Nanobody design against an Aliagarivorans cupin domain-containing protein

Target, a cupin domain-containing protein from Aliagarivorans (possibly a single domain of it): MVKHILMRTTEQGSELLEQAVPKSEPIALPQANAEPAPLTGWSSRMVEDMGLSMLKLTITEDAAEFPIHSSDEPWLAYVVCGQGTLYSGSHQQDKGTGIEYQAGDYISFEANTPHGWLNRANYSEILFVKKSK

Starting nanobody, numbered sequentially along the chain: QVQLQESGGGLVQAGGSLRLSCAASERIGSNTFIGWFRQAPGREREFLAQIFIGISATYYAESVKDRTTISRDNAKNTVYLEMNNLNADDTGIYFCAAYRYPDADSDEPIIYWGQGTQVTVSS

Folding the sequences together gives this model.
């Protein structure tokens, strides 16, 4: 079980708190004429604390392409492991320049920047951080 | 149990715009998606747009992407759908839904549907 450990300052020194982090859940991506369905191979887990949100994407070998999408919030990402192609573009049929990413890379997303992903590894993890709302 | 209530439907002139609201009875969790769907008479329900609440990531059906915007107001627990340049084919019942897949080993979603709101585009 993944834990969220919180160290707090007290008048007497420090206090240890812990809580379980919910397990990763598949990302939903509906088809045009169907109810929501999971996007094969993509799942996420999020923790929020101290004015920050931290999201971990887990991507498996059979992952489908993550189509062009955007967020209205800026994000800073770190590629924990794996590799793939990050695409720019306004929508799926108009994909722009792709750039390869790999473990150890950092990626910054300005708000409202359309992008998509193609995983090229047997397993990838990407960590994202933003300010909490 | 979260309850969803759509509002903002009604009669709209062709070429006009709509703005629908999906109000949630309680705060929507960060792992939850809110989607907008519609169903025309005699047709299957179709997906329009969704937002992933925790990261405000938006995704649109290609058929409506160029005239549709999904957005939210965190303070009001409300998600909006705006659509421009309406035509008769846009007539139907519009639904919002809240959904997530809590178990990677199961295809069973947790999904809550709103009651729907009628939009009629006059010709």
């Amino acid at each position: 079980m993944v834990k969220h450990i919180l160290m707090r300052t007290t008048e007497q020194g420090s206090e240890l708190l812990e809580q379980a982090v919910p397990k990763s859940e598949p990302i939903a991506l509906p088809q045009a004429n169907a109810e929501p369905a999971p996007l094969t191979g993509w799942s996420s887990r999020m923790v929020e604390d101290m004015g920050l949100s931290m999201l971990k994407l887990t991507i498996t070998e059979d992952a489908a392409e993550f189509p062009i999408h955007s967020s209205d919030e800026p994000w800073l990402a770190y590629v924990v492991c794996g590799q793939g192609t990050l695409y720019s573009g306004s929508h799926q049929q108009d994909k722009g320049t792709g750039i390869e990413y790999q473990a150890g890379d950092y990626i910054s997303f300005e708000a409202n920047t359309p992008h998509g992903w193609l995983n090229r590894a047997n397993y990838s993890e990407i960590l994202f951080v933003k300010k909490s709302k | 149990q979260v309850q969803l209530q759509e509002s903002g439907g009604g009669l709209v002139q062709a070429g006009g715009s709509l703005r629908l609201s999906c109000a949630a009875s309680e705060r929507i969790g960060s792992n939850t998606f809110i989607g907008w769907f519609r169903q025309a008479p005699g047709r299957e329900r179709e997906f329009l747009a969704q937002i992933f609440i925790g990261i405000s990531a938006t995704y649109y059906a290609e058929s409506v992407k160029d005239r549709t915007t999904i957005s939210r107001d965190n303070a009001k627990n409300t998600v909006y759908l705006e659509m421009n340049n309406l035509n008769a084919d846009d007539t139907g019942i519009y639904f919002c839904a809240a959904y997530r897949y809590p178990d990677a080993d199961s295809d069973e979603p947790i999904i809550y549907w709103g009651q729907g709101t009628q939009v009629t585009v006059s010709s």

All structures here are computer models, and the effects on binding are predicted from them rather than measured.

The first step makes the replacement I34V in CDR1, where the binder's Ile34 has no lasting contact with the target. The change is favored by the calculation, and Val34 enters the parent sequence, the best design so far and the basis for the next step. Valine makes no lasting contact either, so the contacts do not explain the gain.

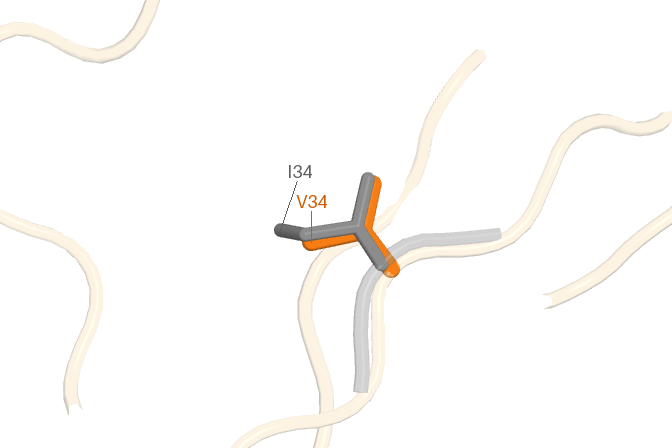
The I34V site, with the old side chain gray and the new one orange; target residues, blue in close-ups, are too distant to appear here. Throughout, dashed lines are the polar contacts of just the one model drawn; the discussion ignores those that don't recur across predictions.

Next, G54A in CDR2 is paired with Y99W in CDR3. Gly54 grazes the target's Met46 and Lys130, while Tyr99 rests against its Ala28 and Pro36. Predicted binding is much weaker, and the parent sequence stands. The variant cannot be placed reliably on the target. Both replacements add bulk, so crowding is conceivable, but neither can be singled out.

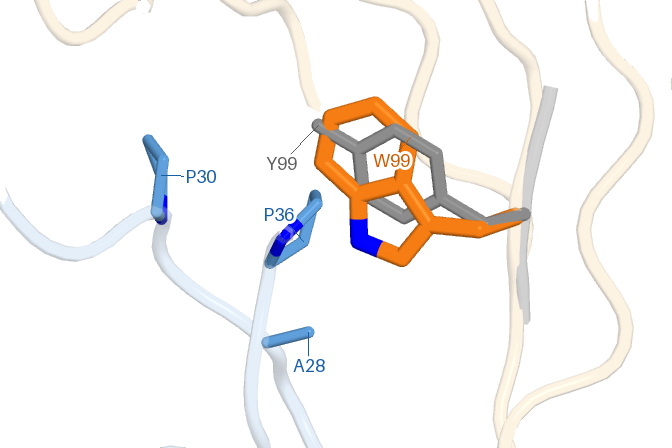
Y99W, shown with target residues Ala28, Pro30 and Pro36.

S56Y replaces a CDR2 serine that hydrogen-bonds to the target's Asp72 and Glu73. It is strongly disfavored by the calculation and is dropped. Tyr56 lies against both acidic residues and has a main-chain hydrogen bond with Asp72, but the serine's side-chain bonds are gone. A large ring probably fits this acidic loop less well than a small residue does.

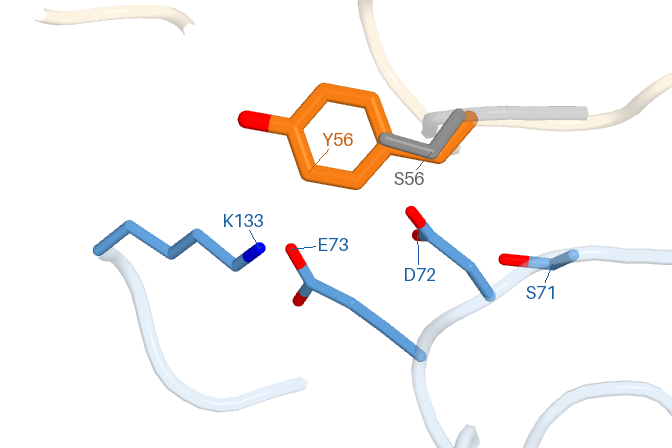
S56Y beside the target's Ser71, Asp72, Glu73 and Lys133.

A57S adds a hydroxyl to the binder's Ala57, which only brushes the target's His69, Ser70 and Ser71. Predicted binding is essentially unchanged, so alanine stays. Ser57 meets the same residues just as lightly, and its hydroxyl appears to find no useful partner.

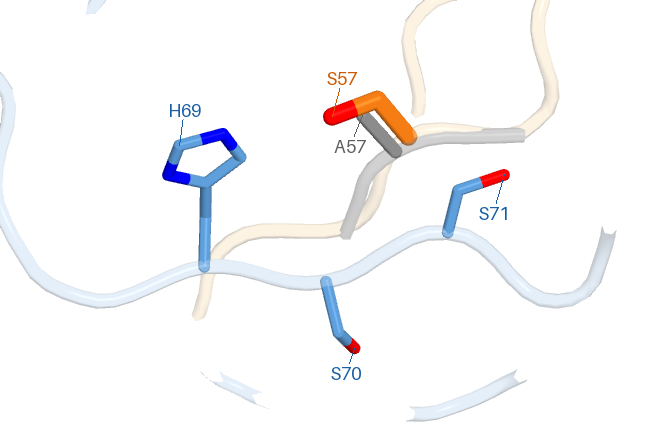
A57S with target residues His69, Ser70 and Ser71.

The following step combines F33L, A57R, Y99F and Y101H. On the target, Phe33 contacts Ile27 and Ala28, Ala57 skims His69 to Ser71, and Tyr99 meets Ala28 and Pro36. The binder's Tyr101 sits against Pro26, Ala28, Ala37 and Pro38 and hydrogen-bonds to the backbone of Pro36 and Ala37. The combination underperforms in silico by a wide margin and is discarded. No dependable binding geometry emerges. Altering several rings that cover the target's proline-rich loop may undermine a nonpolar patch, although Arg57 could also be responsible.

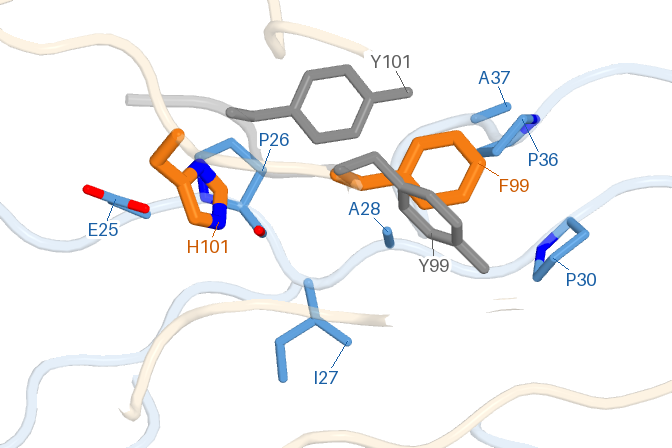
Y101H and Y99F overlaid on the parent's pose, with the target's Glu25 to Ala28, Pro30, Pro36 and Ala37.

T58Y and Y101F are then made together. The binder's Thr58 pairs its backbone with that of target Ser70, and Tyr101 holds the proline-rich loop as just described. The pair is predicted to improve binding, and both join the parent sequence. Tyr58 keeps the backbone bond, lays its ring along the target's Ser70, Ser71 and Asp72, and hydrogen-bonds to Asn112. The neighboring Tyr59 gains contact with target His69. Phe101 loses the tyrosine's hydrogen bonds but retains its packing, suggesting that the ring matters more than the hydroxyl. The broader reach of Tyr58 is a plausible source of the gain, though this step does not separate the two replacements.

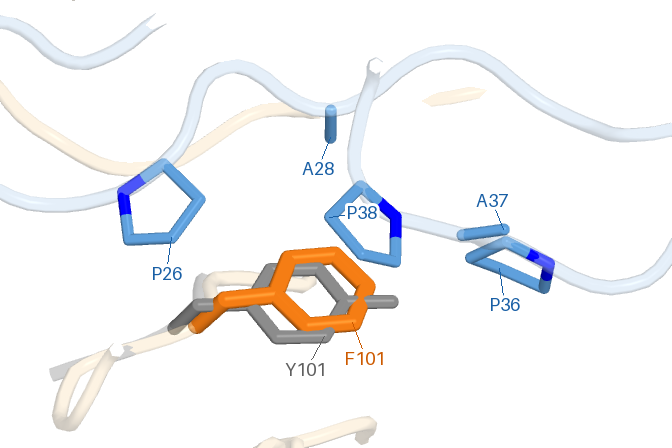
Y101F among the target's Pro26, Ala28, Pro36, Ala37 and Pro38.

A57S is applied to this new parent, where Ala57 still lies at the fringe of the target's His69 to Ser71. The calculation shows no real preference, and the replacement is not kept. Ser57 now hydrogen-bonds to the backbone of target Ser70, and the binder's framework gains bonds to Ala32 and Asn33, but its Ser56 loses the bond to Glu73. These changes may roughly cancel.

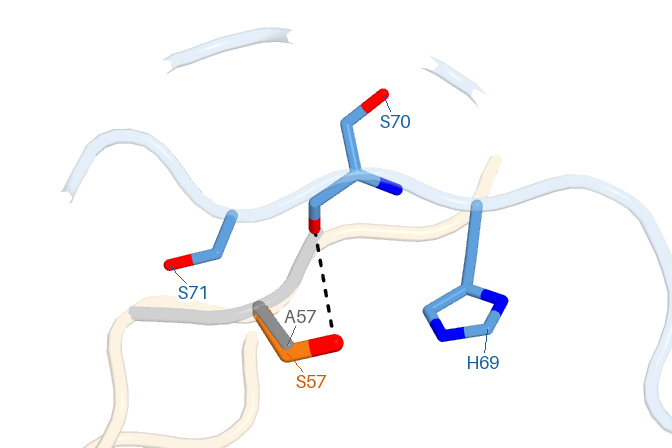
A57S alongside the target's His69, Ser70 and Ser71.

Another step brings together F52S and S56G in CDR2 with P102F and A104G in CDR3. Phe52 leans on the target's Ile27, Ser56 bonds to its Asp72 and Glu73, Pro102 just reaches its Glu25, and Ala104 contacts its Pro26. This variant outperforms the parent sequence in silico, and all four replacements are carried forward. Ser52 and Gly104 have no persistent target contact, Gly56 keeps the main-chain bond to Asp72, and Phe102 settles against Glu25. Elsewhere, the binder's Gln50 gains packing with Ala28, and its framework Arg72 forms salt bridges with the target's Asp72 and Glu73. A trimmer CDR2 may let that arginine approach the acidic pair, but no single replacement can take the credit.

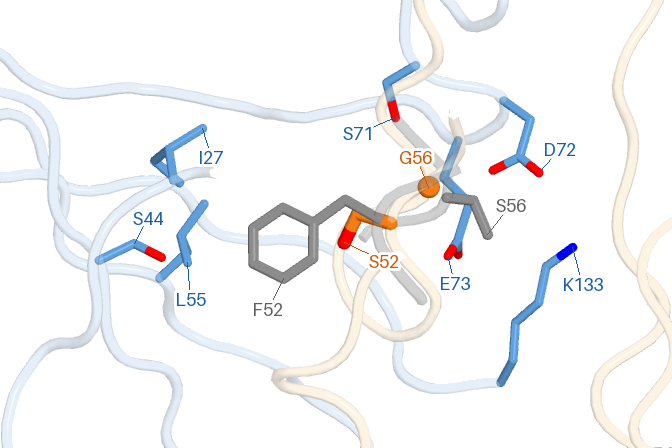
S56G and F52S, with target residues including Ile27, Ser71, Asp72 and Glu73.

With Gly56 now next door, A57S is made again, at an alanine that remains in faint contact with the target's His69 to Ser71. The effect is computed to be about neutral, and the parent keeps Ala57. Serine is no more engaged than alanine, while the binder's Phe37 and Arg45 lose contact with target Ala34. A hydroxyl here seems to offer little in any of these backgrounds.

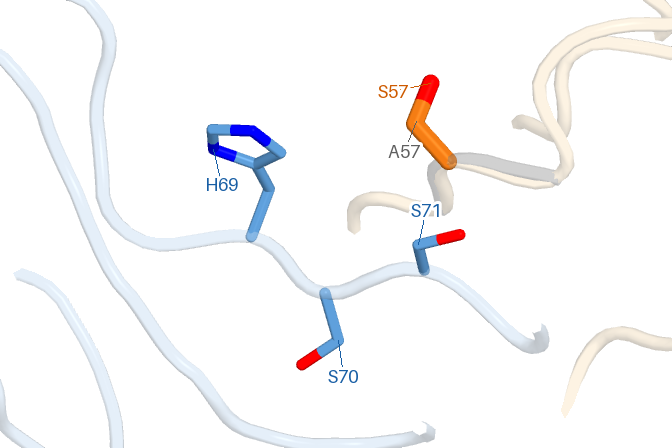
A57S next to His69, Ser70 and Ser71 of the target.

F101L changes the CDR3 ring that nestles among the target's Pro26, Ala28, Pro36, Ala37 and Pro38. It is predicted to impair binding, so Phe101 is retained. Leucine keeps most of those partners but not Pro36. The binder's Gln50, Tyr99 and Phe102 also lose their packing against Ala28, Pro30 and Glu25, respectively. Aromatic faces stack well on proline rings, and a smaller, branched side chain probably supports this patch less fully.

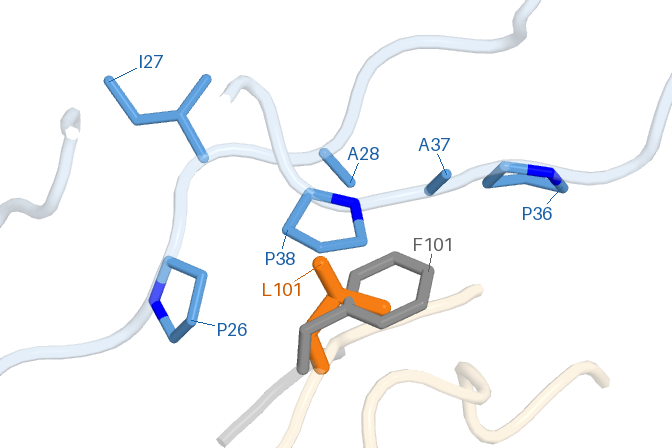
F101L with the target's Pro26 to Ala28 and Pro36 to Pro38.

G56N is next combined with Y99W. Gly56 shares a backbone hydrogen bond with target Asp72, and Tyr99 now touches the target's Ala28, Pro30 and Pro36. The pair is computed to be highly unfavorable and is set aside. The modelled complex is too uncertain to supply contacts. Both variants carrying Trp99 fare this way, which hints that it is too large, though each has a second replacement.

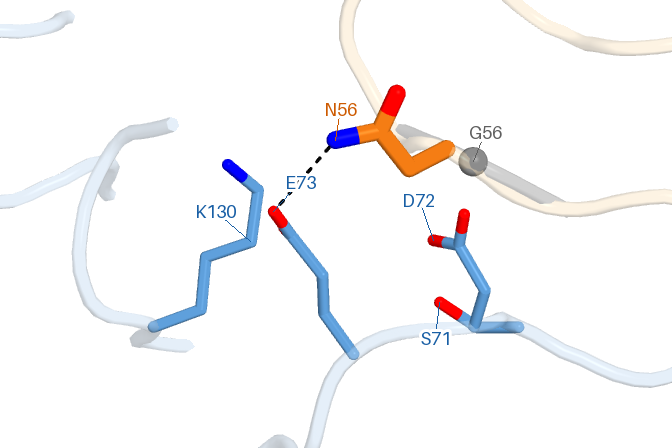
G56N near target residues Ser71, Asp72, Glu73 and Lys130.

G56L and Y99N alter the same binder positions, the glycine bonded to target Asp72 and the tyrosine on the proline-rich loop. Predicted binding is far weaker, leaving the parent sequence as it is. Again there is no trustworthy pose to inspect. Leucine may crowd the acidic loop, asparagine may be too small and polar to stand in for the ring, or both may apply.

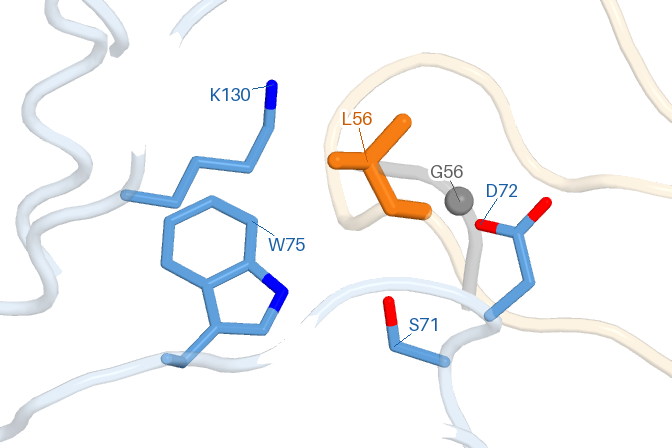
G56L near target residues Ser71, Asp72, Trp75 and Lys130.

I55R and Y58I follow, both in CDR2. The binder's Ile55 presses against the target's Leu55 and Trp75, and its backbone hydrogen-bonds to Ser71 and Trp75. Tyr58 covers the target's Ser70 to Asp72 and bonds to Asn112. The calculation heavily disfavors this variant, and it is not adopted. The nanobody shifts on the target: Arg55 only grazes target Thr113, Ile58 has no stable partner, and the binder's Asn31 and Phe37 lose contacts as well. A charge at a hydrophobic site, the loss of the ring, or the two together probably dislodge CDR2.

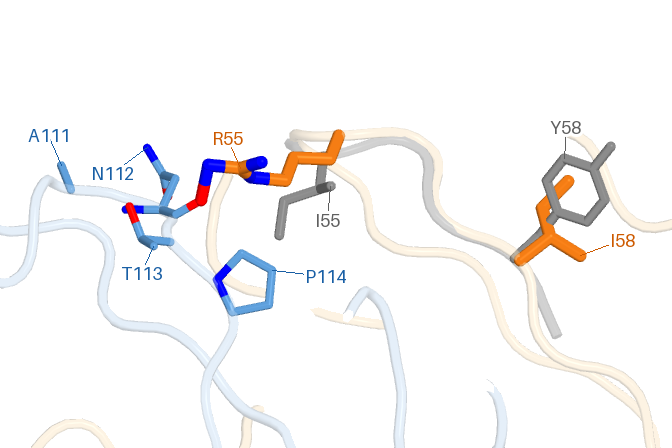
I55R and Y58I, with the parent binder overlaid on the variant's pose near the target's Ala111, Asn112, Thr113 and Pro114.

The next step makes F33L, I55S, A57L and Y99M. Phe33 and Tyr99 between them cover the target's Ile27, Ala28, Pro30 and Pro36, Ile55 contacts its Leu55 and Trp75, and Ala57 skirts its His69 to Ser71. The set underperforms in silico and is left behind. Leu57 gains packing with His69 and Ser71, but Leu33 and Met99 reach only Pro36, and Ser55 keeps only the backbone bond to Ser71. In the binder's framework, Phe47 picks up target Ala32 while Phe37 loses Pro30, Ala34 and Pro36. The lost nonpolar packing likely outweighs the additions.

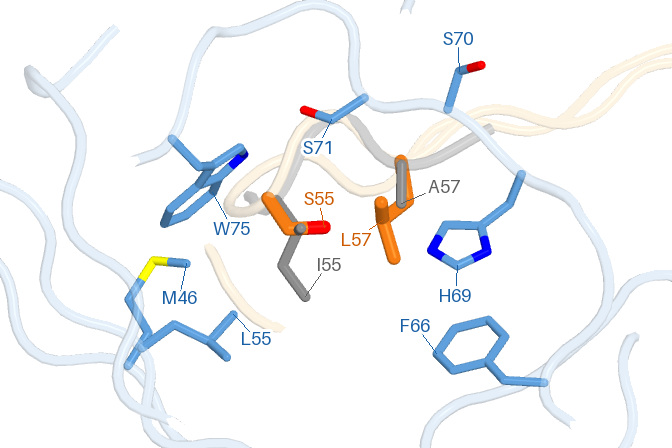
I55S and A57L, with target residues including Leu55, His69, Ser71 and Trp75.

G56R, Y58F, R100Y and F102Y are introduced together. In the parent sequence, Gly56 and Tyr58 bind along the target's Ser70 to Asp72, with Tyr58 also reaching Asn112. Arg100 forms a salt bridge with target Glu25, against which Phe102 rests. Predicted binding is weaker, and none of the four is kept. Arg56 makes salt bridges with the target's Asp72 and Glu73, but Phe58 cannot bond to Asn112, and neither Tyr100 nor Tyr102 stays in contact with the target. The binder's Asn31 also leaves Glu25. The new charge pairs apparently fail to make up for these losses.

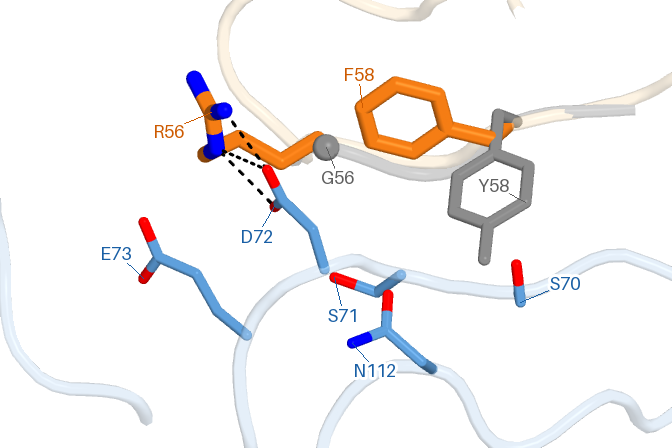
Y58F and G56R with the target's Ser70 to Glu73 and Asn112.

G54S is then paired with Y58G. Gly54 lies just within reach of the target's Met46, Glu73 and Lys130, while Tyr58 spans its Ser70 to Asp72 and bonds to Asn112. The pair is predicted to impair binding severely, and the parent sequence is unchanged. Ser54 gains packing against Met46, Gly58 keeps only the backbone bond with Ser70, and the binder's Ile111 loses target Pro36. Removal of the tyrosine side chain is a likely cause, although Ser54 may contribute.

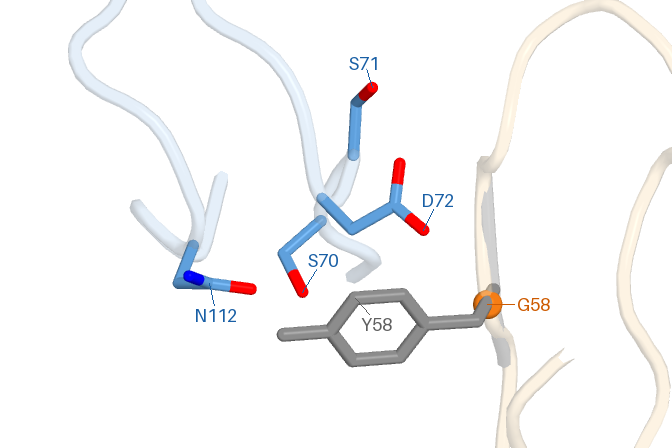
Y58G with target residues Ser70, Ser71, Asp72 and Asn112.

The best design overall carries I34V, F52S, S56G, T58Y, Y101F, P102F and A104G. Its predicted binding is much stronger than that of the starting nanobody, and its interface is modelled with confidence.

Final sequence: QVQLQESGGGLVQAGGSLRLSCAASERIGSNTFVGWFRQAPGREREFLAQISIGIGAYYYAESVKDRTTISRDNAKNTVYLEMNNLNADDTGIYFCAAYRFFDGDSDEPIIYWGQGTQVTVSS

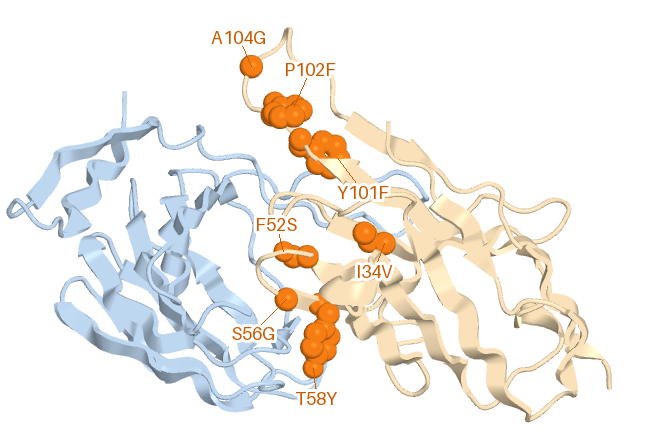
The whole final complex, with the target pale blue, the binder pale orange and the side chains that differ from the start as orange spheres.

The predictions favor a binder that holds two regions of this target. The first is the proline-rich loop from Glu25 to Pro38, which is covered by the binder's aromatic Phe33, Tyr99 and Phe101, together with framework Phe37, Phe47 and Trp113. Position 101 can do without a hydroxyl but prefers a ring to leucine. Every variant replacing Tyr99 is disfavored, though none changes it alone. At the edge of this loop, target Glu25 is met by the positive charge of Arg100 and by packing from Asn31 and Phe102.

The second region runs from the target's His69 to Trp75, with Leu55 and Asn112 nearby. Here the predictions favor a binder with hydrophobic Ile55, a very small residue at 56 and tyrosine at 58, whose backbone, ring and hydroxyl all make contacts. Framework Arg72 complements the target's Asp72 and Glu73. Alanine and serine serve about equally at binder position 57, and valine is preferred to isoleucine at 34 without a lasting target contact. The clearest things to avoid are a bulky ring at 56 and loss of the ring at 101. On the less direct evidence of combined replacements, the predictions also argue against polar or charged residues at 55, a side chain at 54, and giving up Phe33, Tyr58, Tyr99 or Arg100.